# Side-chain replacements in a nanobody directed at acyl carrier protein

The nanobody studied here covers a largely helical, acidic surface of an acyl carrier protein from Bacteroidota. Aspartates and a glutamate lie among exposed aliphatic side chains, and a short loop between helices completes the site.

Target sequence: MERNELLNEFKTRLRPYVTDKEVLEDFDEQTHLTNDLHINSAHVIDVVLDVENAFDILIDDASFEKITTVGSCIDLIIEKTAEKLQ

Starting nanobody (VHH) sequence: QVQLAESGGGLVQPGGSLRLSCSASGGSTILRGMGWYRQAPGKQRELVASIDSRADGRTNYADSVKGRFTISRDNVEKRVYLEMNNLKPEDTAVYYCNAERLRGDYWGQGTQVTVSS

Folding the sequences together gives this model.
């Protein structure tokens, strides 16, 4: 799956947790989940579980610190997808 | 790997109460939920109660225990509890702690609950 396709799929998984849907239209890899999209920190676990389901990957506690920007989340999805082959 | 340890089982008279505790340790995988299953001799293991890890903390109960059992969790210590009230002889079983992942579950070794006069 191309990086742009991953970005669009991830955007779909974030949408339920974003109150102002217009901020998703200016969404890029530097966009912060909490600072820019205003996702409530209590819902970060919900995002992680939705991503695990959507991409069929396992995310560990150590990876939690990487859930900051859209770009870092895409990098994490790519990393965990590659780990399934090992 | 996540390791689960149960405690709080024992012998109690009908109408009595027990509180089971389960702690999760080890591993770094995010858990989707925790819960309790039970198995009586000669029967299949059945769900008793579960609570998910999502913000809403949804619970699910077997019909046979609704109104008598309450599941709760301690988010800080990765621990789940089962408060069992108005216990009946039919509740006699080995109770197993369960922790759910995307693929596969973790199970405790079980704690015996016996409800008898």
């Amino acid at each position: 799956m191309e990086r742009n396709e991953l970005l669009n799929e991830f955007k779909t998984r974030l949408r339920p947790y974003v109150t102002d849907k217009e901020v998703l239209e200016d969404f890029d890899e530097q966009t912060h989940l909490t600072n820019d999209l205003h996702i409530n920190s209590a819902h970060v676990i919900d995002v992680v579980l939705d991503v695990e389901n959507a991409f069929d990957i396992l995310i560990d506690d150590a990876s939690f610190e990487k859930i900051t920007t859209v770009g870092s989340c895409i990098d994490l999805i790519i990393e965990k997808t590659a780990e399934k082959l090992q | 790997q996540v390791q689960l340890a149960e405690s709080g089982g024992g012998l109690v008279q009908p109408g009595g109460s027990l509180r089971l505790s389960c702690s999760a340790s080890g591993g770094s995988t995010i858990l989707r939920g925790m819960g309790w299953y039970r198995q009586a001799p000669g029967k299949q293991r059945e769900l008793v109660a579960s609570i998910d890890s999502r913000a809403d903390g949804r619970t699910n109960y077997a019909d046979s225990v609704k109104g008598r059992f309450t599941i709760s969790r301690d988010n800080v210590e990765k621990r789940v509890y089962l408060e069992m009230n108005n216990l009946k002889p039919e509740d006699t079983a080995v109770y197993y702690c369960n922790a759910e992942r995307l693929r596969g579950d973790y199970w405790g070794q079980g704690t015996q609950v016996t409800v008898s006069s």

Residues are numbered sequentially along each chain, without an antibody numbering scheme. All structures are models, and the effects on binding are computed estimates that have not been tested by experiment.

In the starting model, CDR1 of the nanobody lies along target residues I59 to D61, CDR2 faces the helix bearing D46 and D50, and CDR3 meets the loop at D56 and L58. Each mutant is made from and compared with the template, meaning the best design so far.

1. The paired CDR2 replacements R54→Q and A55→Y are predicted to destabilize the complex. In the template, R54 rests against target D46 and L49 and forms salt bridges with D46 and D50, while the backbone of A55 hydrogen-bonds to D46. The mutant cannot be placed reliably. Loss of the positive charge or crowding by tyrosine could each be responsible.

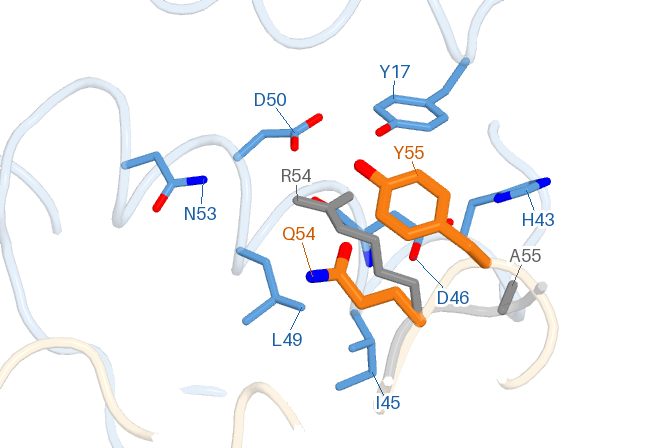
R54→Q and A55→Y laid onto the template's pose near target D46, L49 and D50, with old side chains gray, new ones orange and target residues blue. Each close-up shows one of several predicted models, with close polar atoms joined by dashes; some don't hold up in repeat predictions, and the text doesn't count them.

2. In CDR3, R103→H is predicted to stabilize the complex. The arginine forms a salt bridge with target D56 and hydrogen-bonds to its backbone, but it also lies close to the positively charged K84 of the target. Histidine, shorter and mostly neutral, still hydrogen-bonds to D56, so relief of repulsion may outweigh the lost salt bridge. This mutant becomes the template.

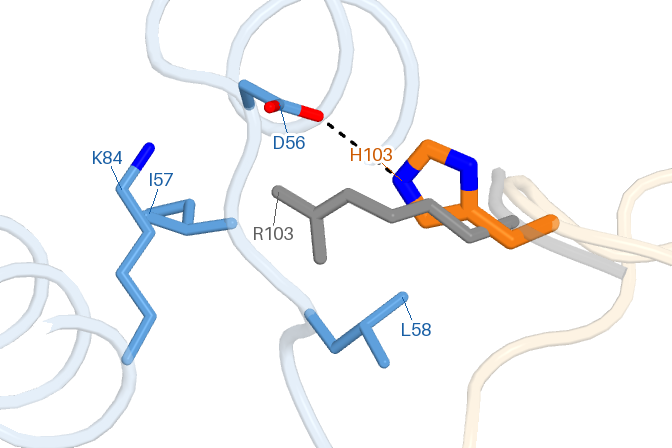
R103→H beside target D56, L58 and K84.

3. The neighboring replacement L102→G is predicted to be very harmful. The leucine lies against D56 and L58 of the target loop, and no dependable binding mode emerges without it. Glycine removes that nonpolar surface and probably also makes CDR3 more flexible.

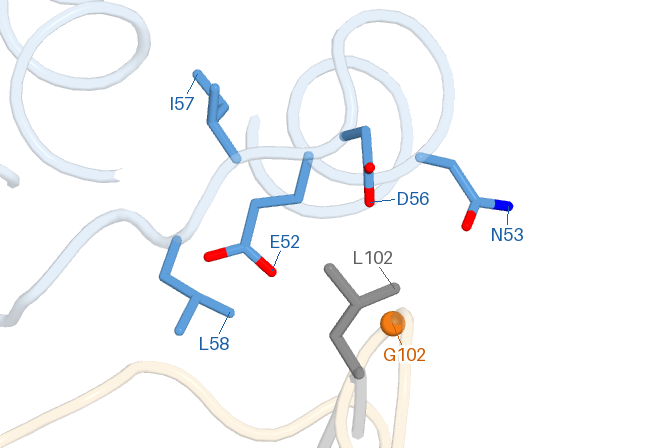
L102→G with target E52, N53, D56 and L58.

4. Combining S28→Y in CDR1 with R54→K in CDR2 is predicted to destabilize the complex severely. S28 shares a backbone hydrogen bond with target D61, and in this template R54 contacts target D46 and L49 while pairing with D50. Lysine retains the charge but lacks arginine's broad guanidinium group, and tyrosine adds considerable bulk. With the mutant's geometry uncertain, neither change can be singled out.

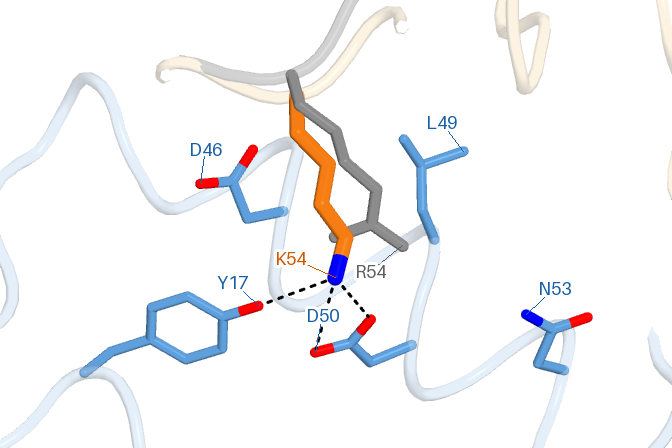
R54→K facing target D46, L49 and D50.

5. A harmful effect is predicted for L102→V in CDR3. The mutant's contacts are unresolved, but valine may be too short to cover target D56 and L58 as leucine does. The penalty is smaller than that of glycine, which suggests that the amount of nonpolar side chain matters here.

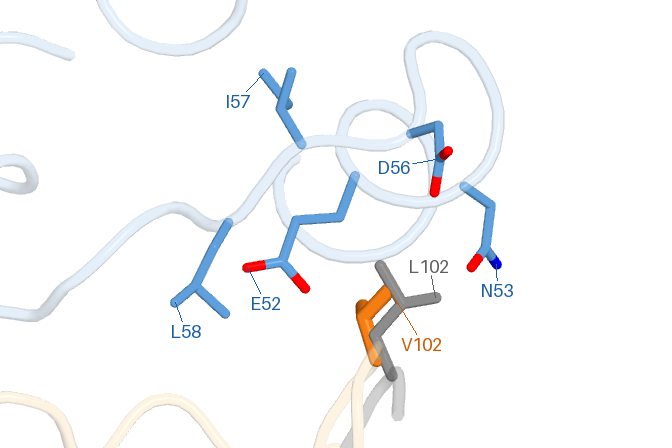
L102→V next to target D56, I57 and L58.

6. Together, the CDR1 replacements S28→R and R32→N are predicted to be harmful. In the template, R32 forms a salt bridge with target E52 and a hydrogen bond with N53, whereas S28 holds target D61 through its main chain. Asparagine cannot supply that salt bridge, and an arginine at position 28 does not appear to compensate. The model is too uncertain to show where either new side chain lies.

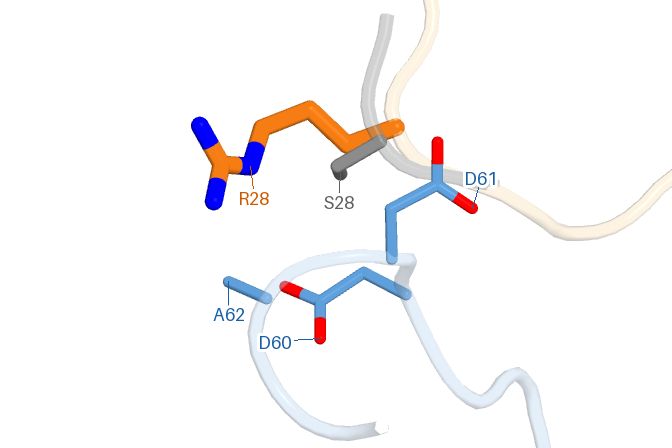
S28→R near target D60, D61 and A62.

7. The mutant carrying S28→E and I30→K is predicted to destabilize the complex strongly. I30 contacts target V48 and D61 and shares a backbone hydrogen bond with I59, close to the bond between binder S28 and target D61. No trustworthy arrangement is found for the mutant. Lysine would bring charge into a partly nonpolar site and glutamate would approach target carboxylates, so either could contribute.

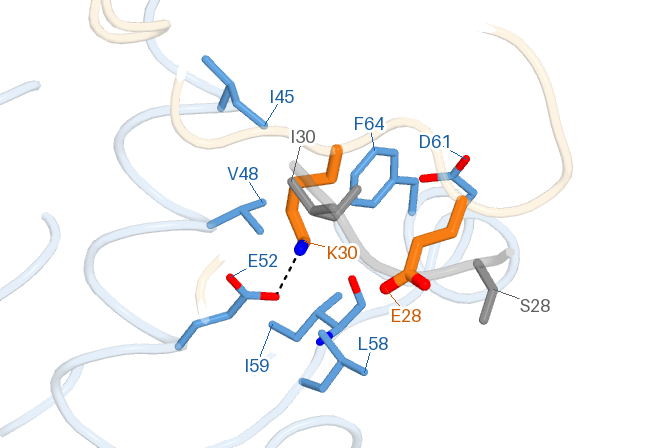
I30→K and S28→E with target V48, I59, D61 and F64.

8. R32→L, in CDR1, is predicted to be highly harmful. Leucine can reproduce neither the salt bridge to target E52 nor the hydrogen bond to N53. Although the mutant's position is undetermined, this single replacement suggests that nonpolar bulk is no substitute for those polar interactions.

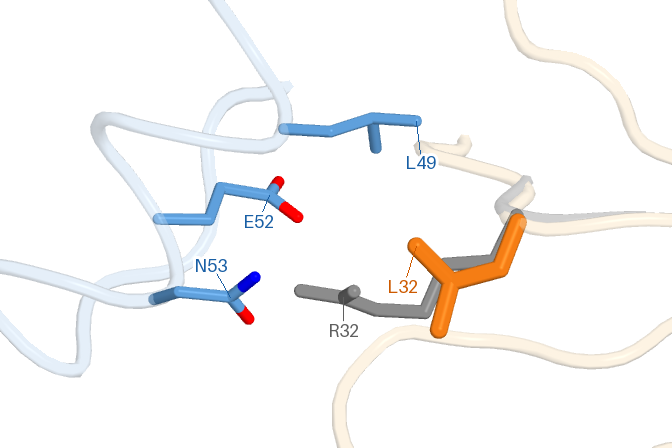
R32→L superimposed on the template's pose, with target L49, E52 and N53.

9. In CDR2, R58→A is predicted to be harmless, with no clear benefit. Neither residue makes a persistent contact with the target, which probably explains the tolerance. Binder L102 gains a contact with target E52, but the template is retained.

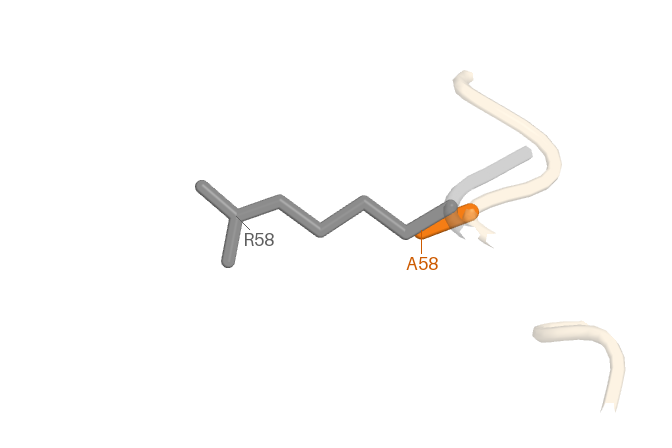
R58→A, with no target residue near enough to be drawn.

10. T29→I in CDR1, combined with H103→R in CDR3, is predicted to destabilize the complex greatly. T29 only grazes target L58, I59 and D60, while H103 hydrogen-bonds to target D56. Restoring arginine reverses the change in mutant 2 and may renew the repulsion from target K84. The size of the loss hints that isoleucine adds a cost of its own, though there is no reliable structure to show how.

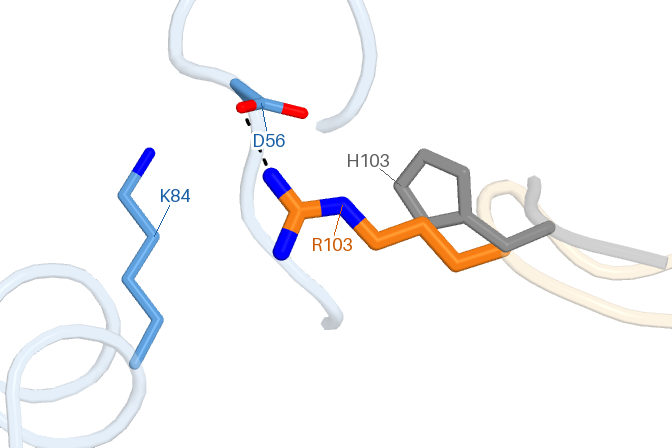
H103→R with target D56 and K84.

11. The single CDR1 replacement I30→D is predicted to be very harmful. It exchanges the hydrophobic side chain lying against target V48 for a carboxylate, and the complex is no longer modeled with confidence. Aspartate would plausibly be costly to bury and be repelled by nearby target acids such as D61.

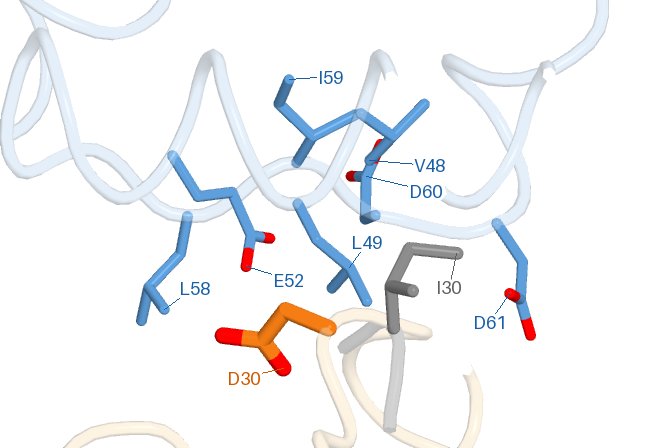
I30→D laid onto the template's pose among target V48, E52, I59 and D61.

12. R32→V is predicted to destabilize the complex sharply. Valine has no side-chain group able to bond with target E52 or N53, and the mutant has no well-defined placement. Taken with the leucine result, this points to a need for arginine's reach and polar tip at this CDR1 position.

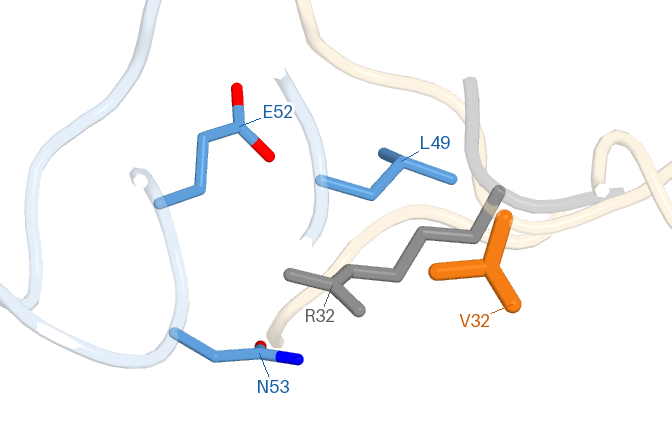
R32→V overlaid on the template's pose beside target L49, E52 and N53.

13. Made together in CDR1, S28→T and L31→R are predicted to be severely harmful. S28 supplies the backbone bond to target D61, while L31 only brushes target L49. These contacts do not readily explain so large a loss, and those of the mutant are unknown. Either replacement might alter the shape of the loop.

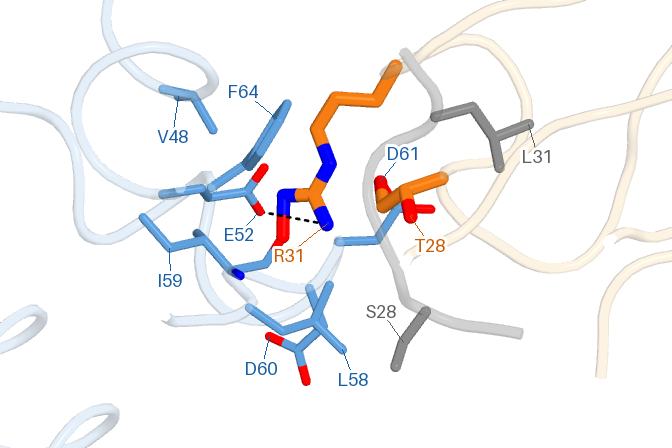
L31→R and S28→T with target V48, E52, I59 and D61.

14. I30→V, in CDR1, is predicted to leave stability about the same. Valine keeps the contact with target V48 and meets F64, although the D61 contact and the backbone bond to I59 are no longer seen. Binder A55 also loses its contacts with target A42 and H43. Set against aspartate, valine suggests that hydrophobic character matters more here than exact size. The template keeps isoleucine.

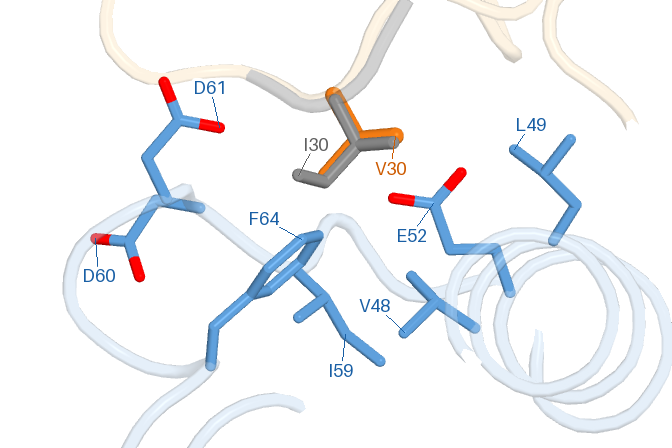
I30→V among target V48, I59, D61 and F64.

15. Pairing S28→T in CDR1 with S53→M in CDR2 is predicted to destabilize the complex greatly. In the template, S28 bonds to the backbone of target D61 and S53 makes only glancing contact with target I45. The mutant cannot be positioned with any certainty. Its threonine is shared with mutant 13, which casts suspicion on that replacement, but it is never examined alone.

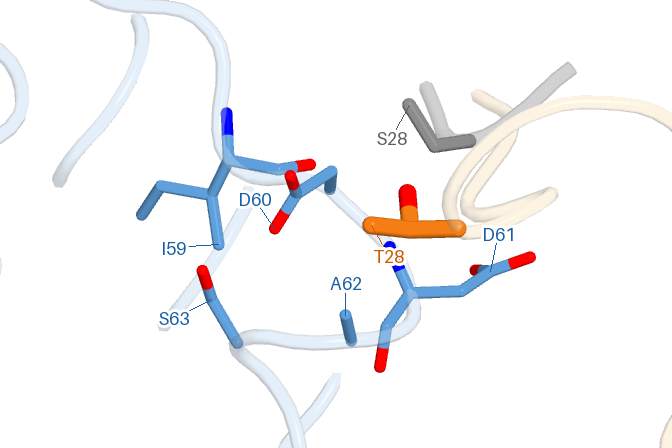
S28→T placed on the template's pose near target I59, D60 and D61.

16. The CDR2 replacements S53→R and A55→S are jointly predicted to be helpful. R53 lies against target I45, which serine scarcely reaches. S55 gives up alanine's contacts with target A42 and H43, but keeps the backbone hydrogen bond to D46 and adds a bond from its hydroxyl. Elsewhere, binder I30 gains contact with target F64, and binder R54 trades its packing against D46 for a salt bridge. The benefit may come from either replacement, and both enter the template.

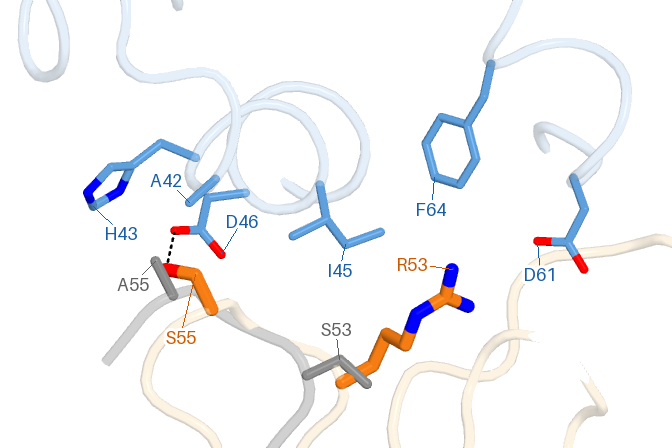
A55→S and S53→R with target H43, I45, D46 and D61.

17. D52→T, in CDR2, is predicted to stabilize the complex greatly. Neither side chain has a lasting contact with the target, and the only gain noted is between binder S55 and target H43, so the contacts do not account for the size of the effect. Removing a negative charge may suit the acidic surface, or threonine may favor a better CDR2 conformation. The replacement is kept.

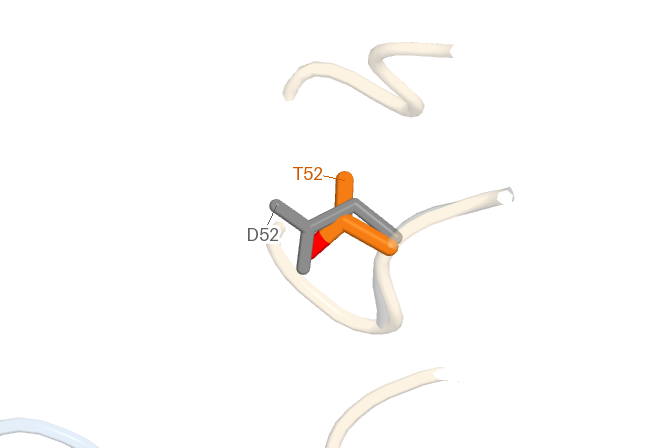
D52→T, with no target residue close enough to appear.

The best design is mutant 17, which carries D52→T, S53→R, A55→S and R103→H. It is predicted to form a far more stable complex than the starting nanobody, and its interface is modeled with moderate confidence.

Final sequence: QVQLAESGGGLVQPGGSLRLSCSASGGSTILRGMGWYRQAPGKQRELVASITRRSDGRTNYADSVKGRFTISRDNVEKRVYLEMNNLKPEDTAVYYCNAERLHGDYWGQGTQVTVSS

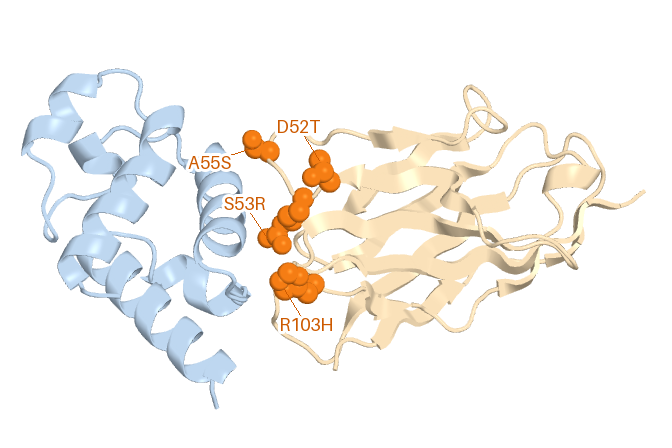
The whole final complex, with the target pale blue, the nanobody pale orange and the side chains that differ from the start as orange spheres.

The predictions favor a binder that covers the target's nonpolar patches and meets the surrounding acids with positive charges and hydrogen bonds. Position 30 is best hydrophobic, with isoleucine or valine. In the final model, I30 contacts target I45, V48, I59, D60 and F64, while the backbones of binder S28 and I30 bond to target D61 and I59, respectively. Leucine is preferred over smaller residues at position 102, where it spans target E52, N53, D56 and L58.

Among the polar positions, the models favor arginine at 32, facing target E52 and N53. They also retain arginine at 54, facing D46 and D50, although that position is changed only in double mutants. In the final design, binder R53 lies against target I45 and joins framework K78 in pairing with target D61. Serine at 55 and histidine at 103 supply hydrogen bonds to target D46 and D56, and threonine is preferred to aspartate at binder position 52.

The predictions argue against an acidic residue at binder position 30, aliphatic residues at 32, a shortened side chain at 102, and arginine at 103 beside target K84. Every mutant altered at S28 also fares worse, always alongside another replacement, so keeping serine there is the cautious choice.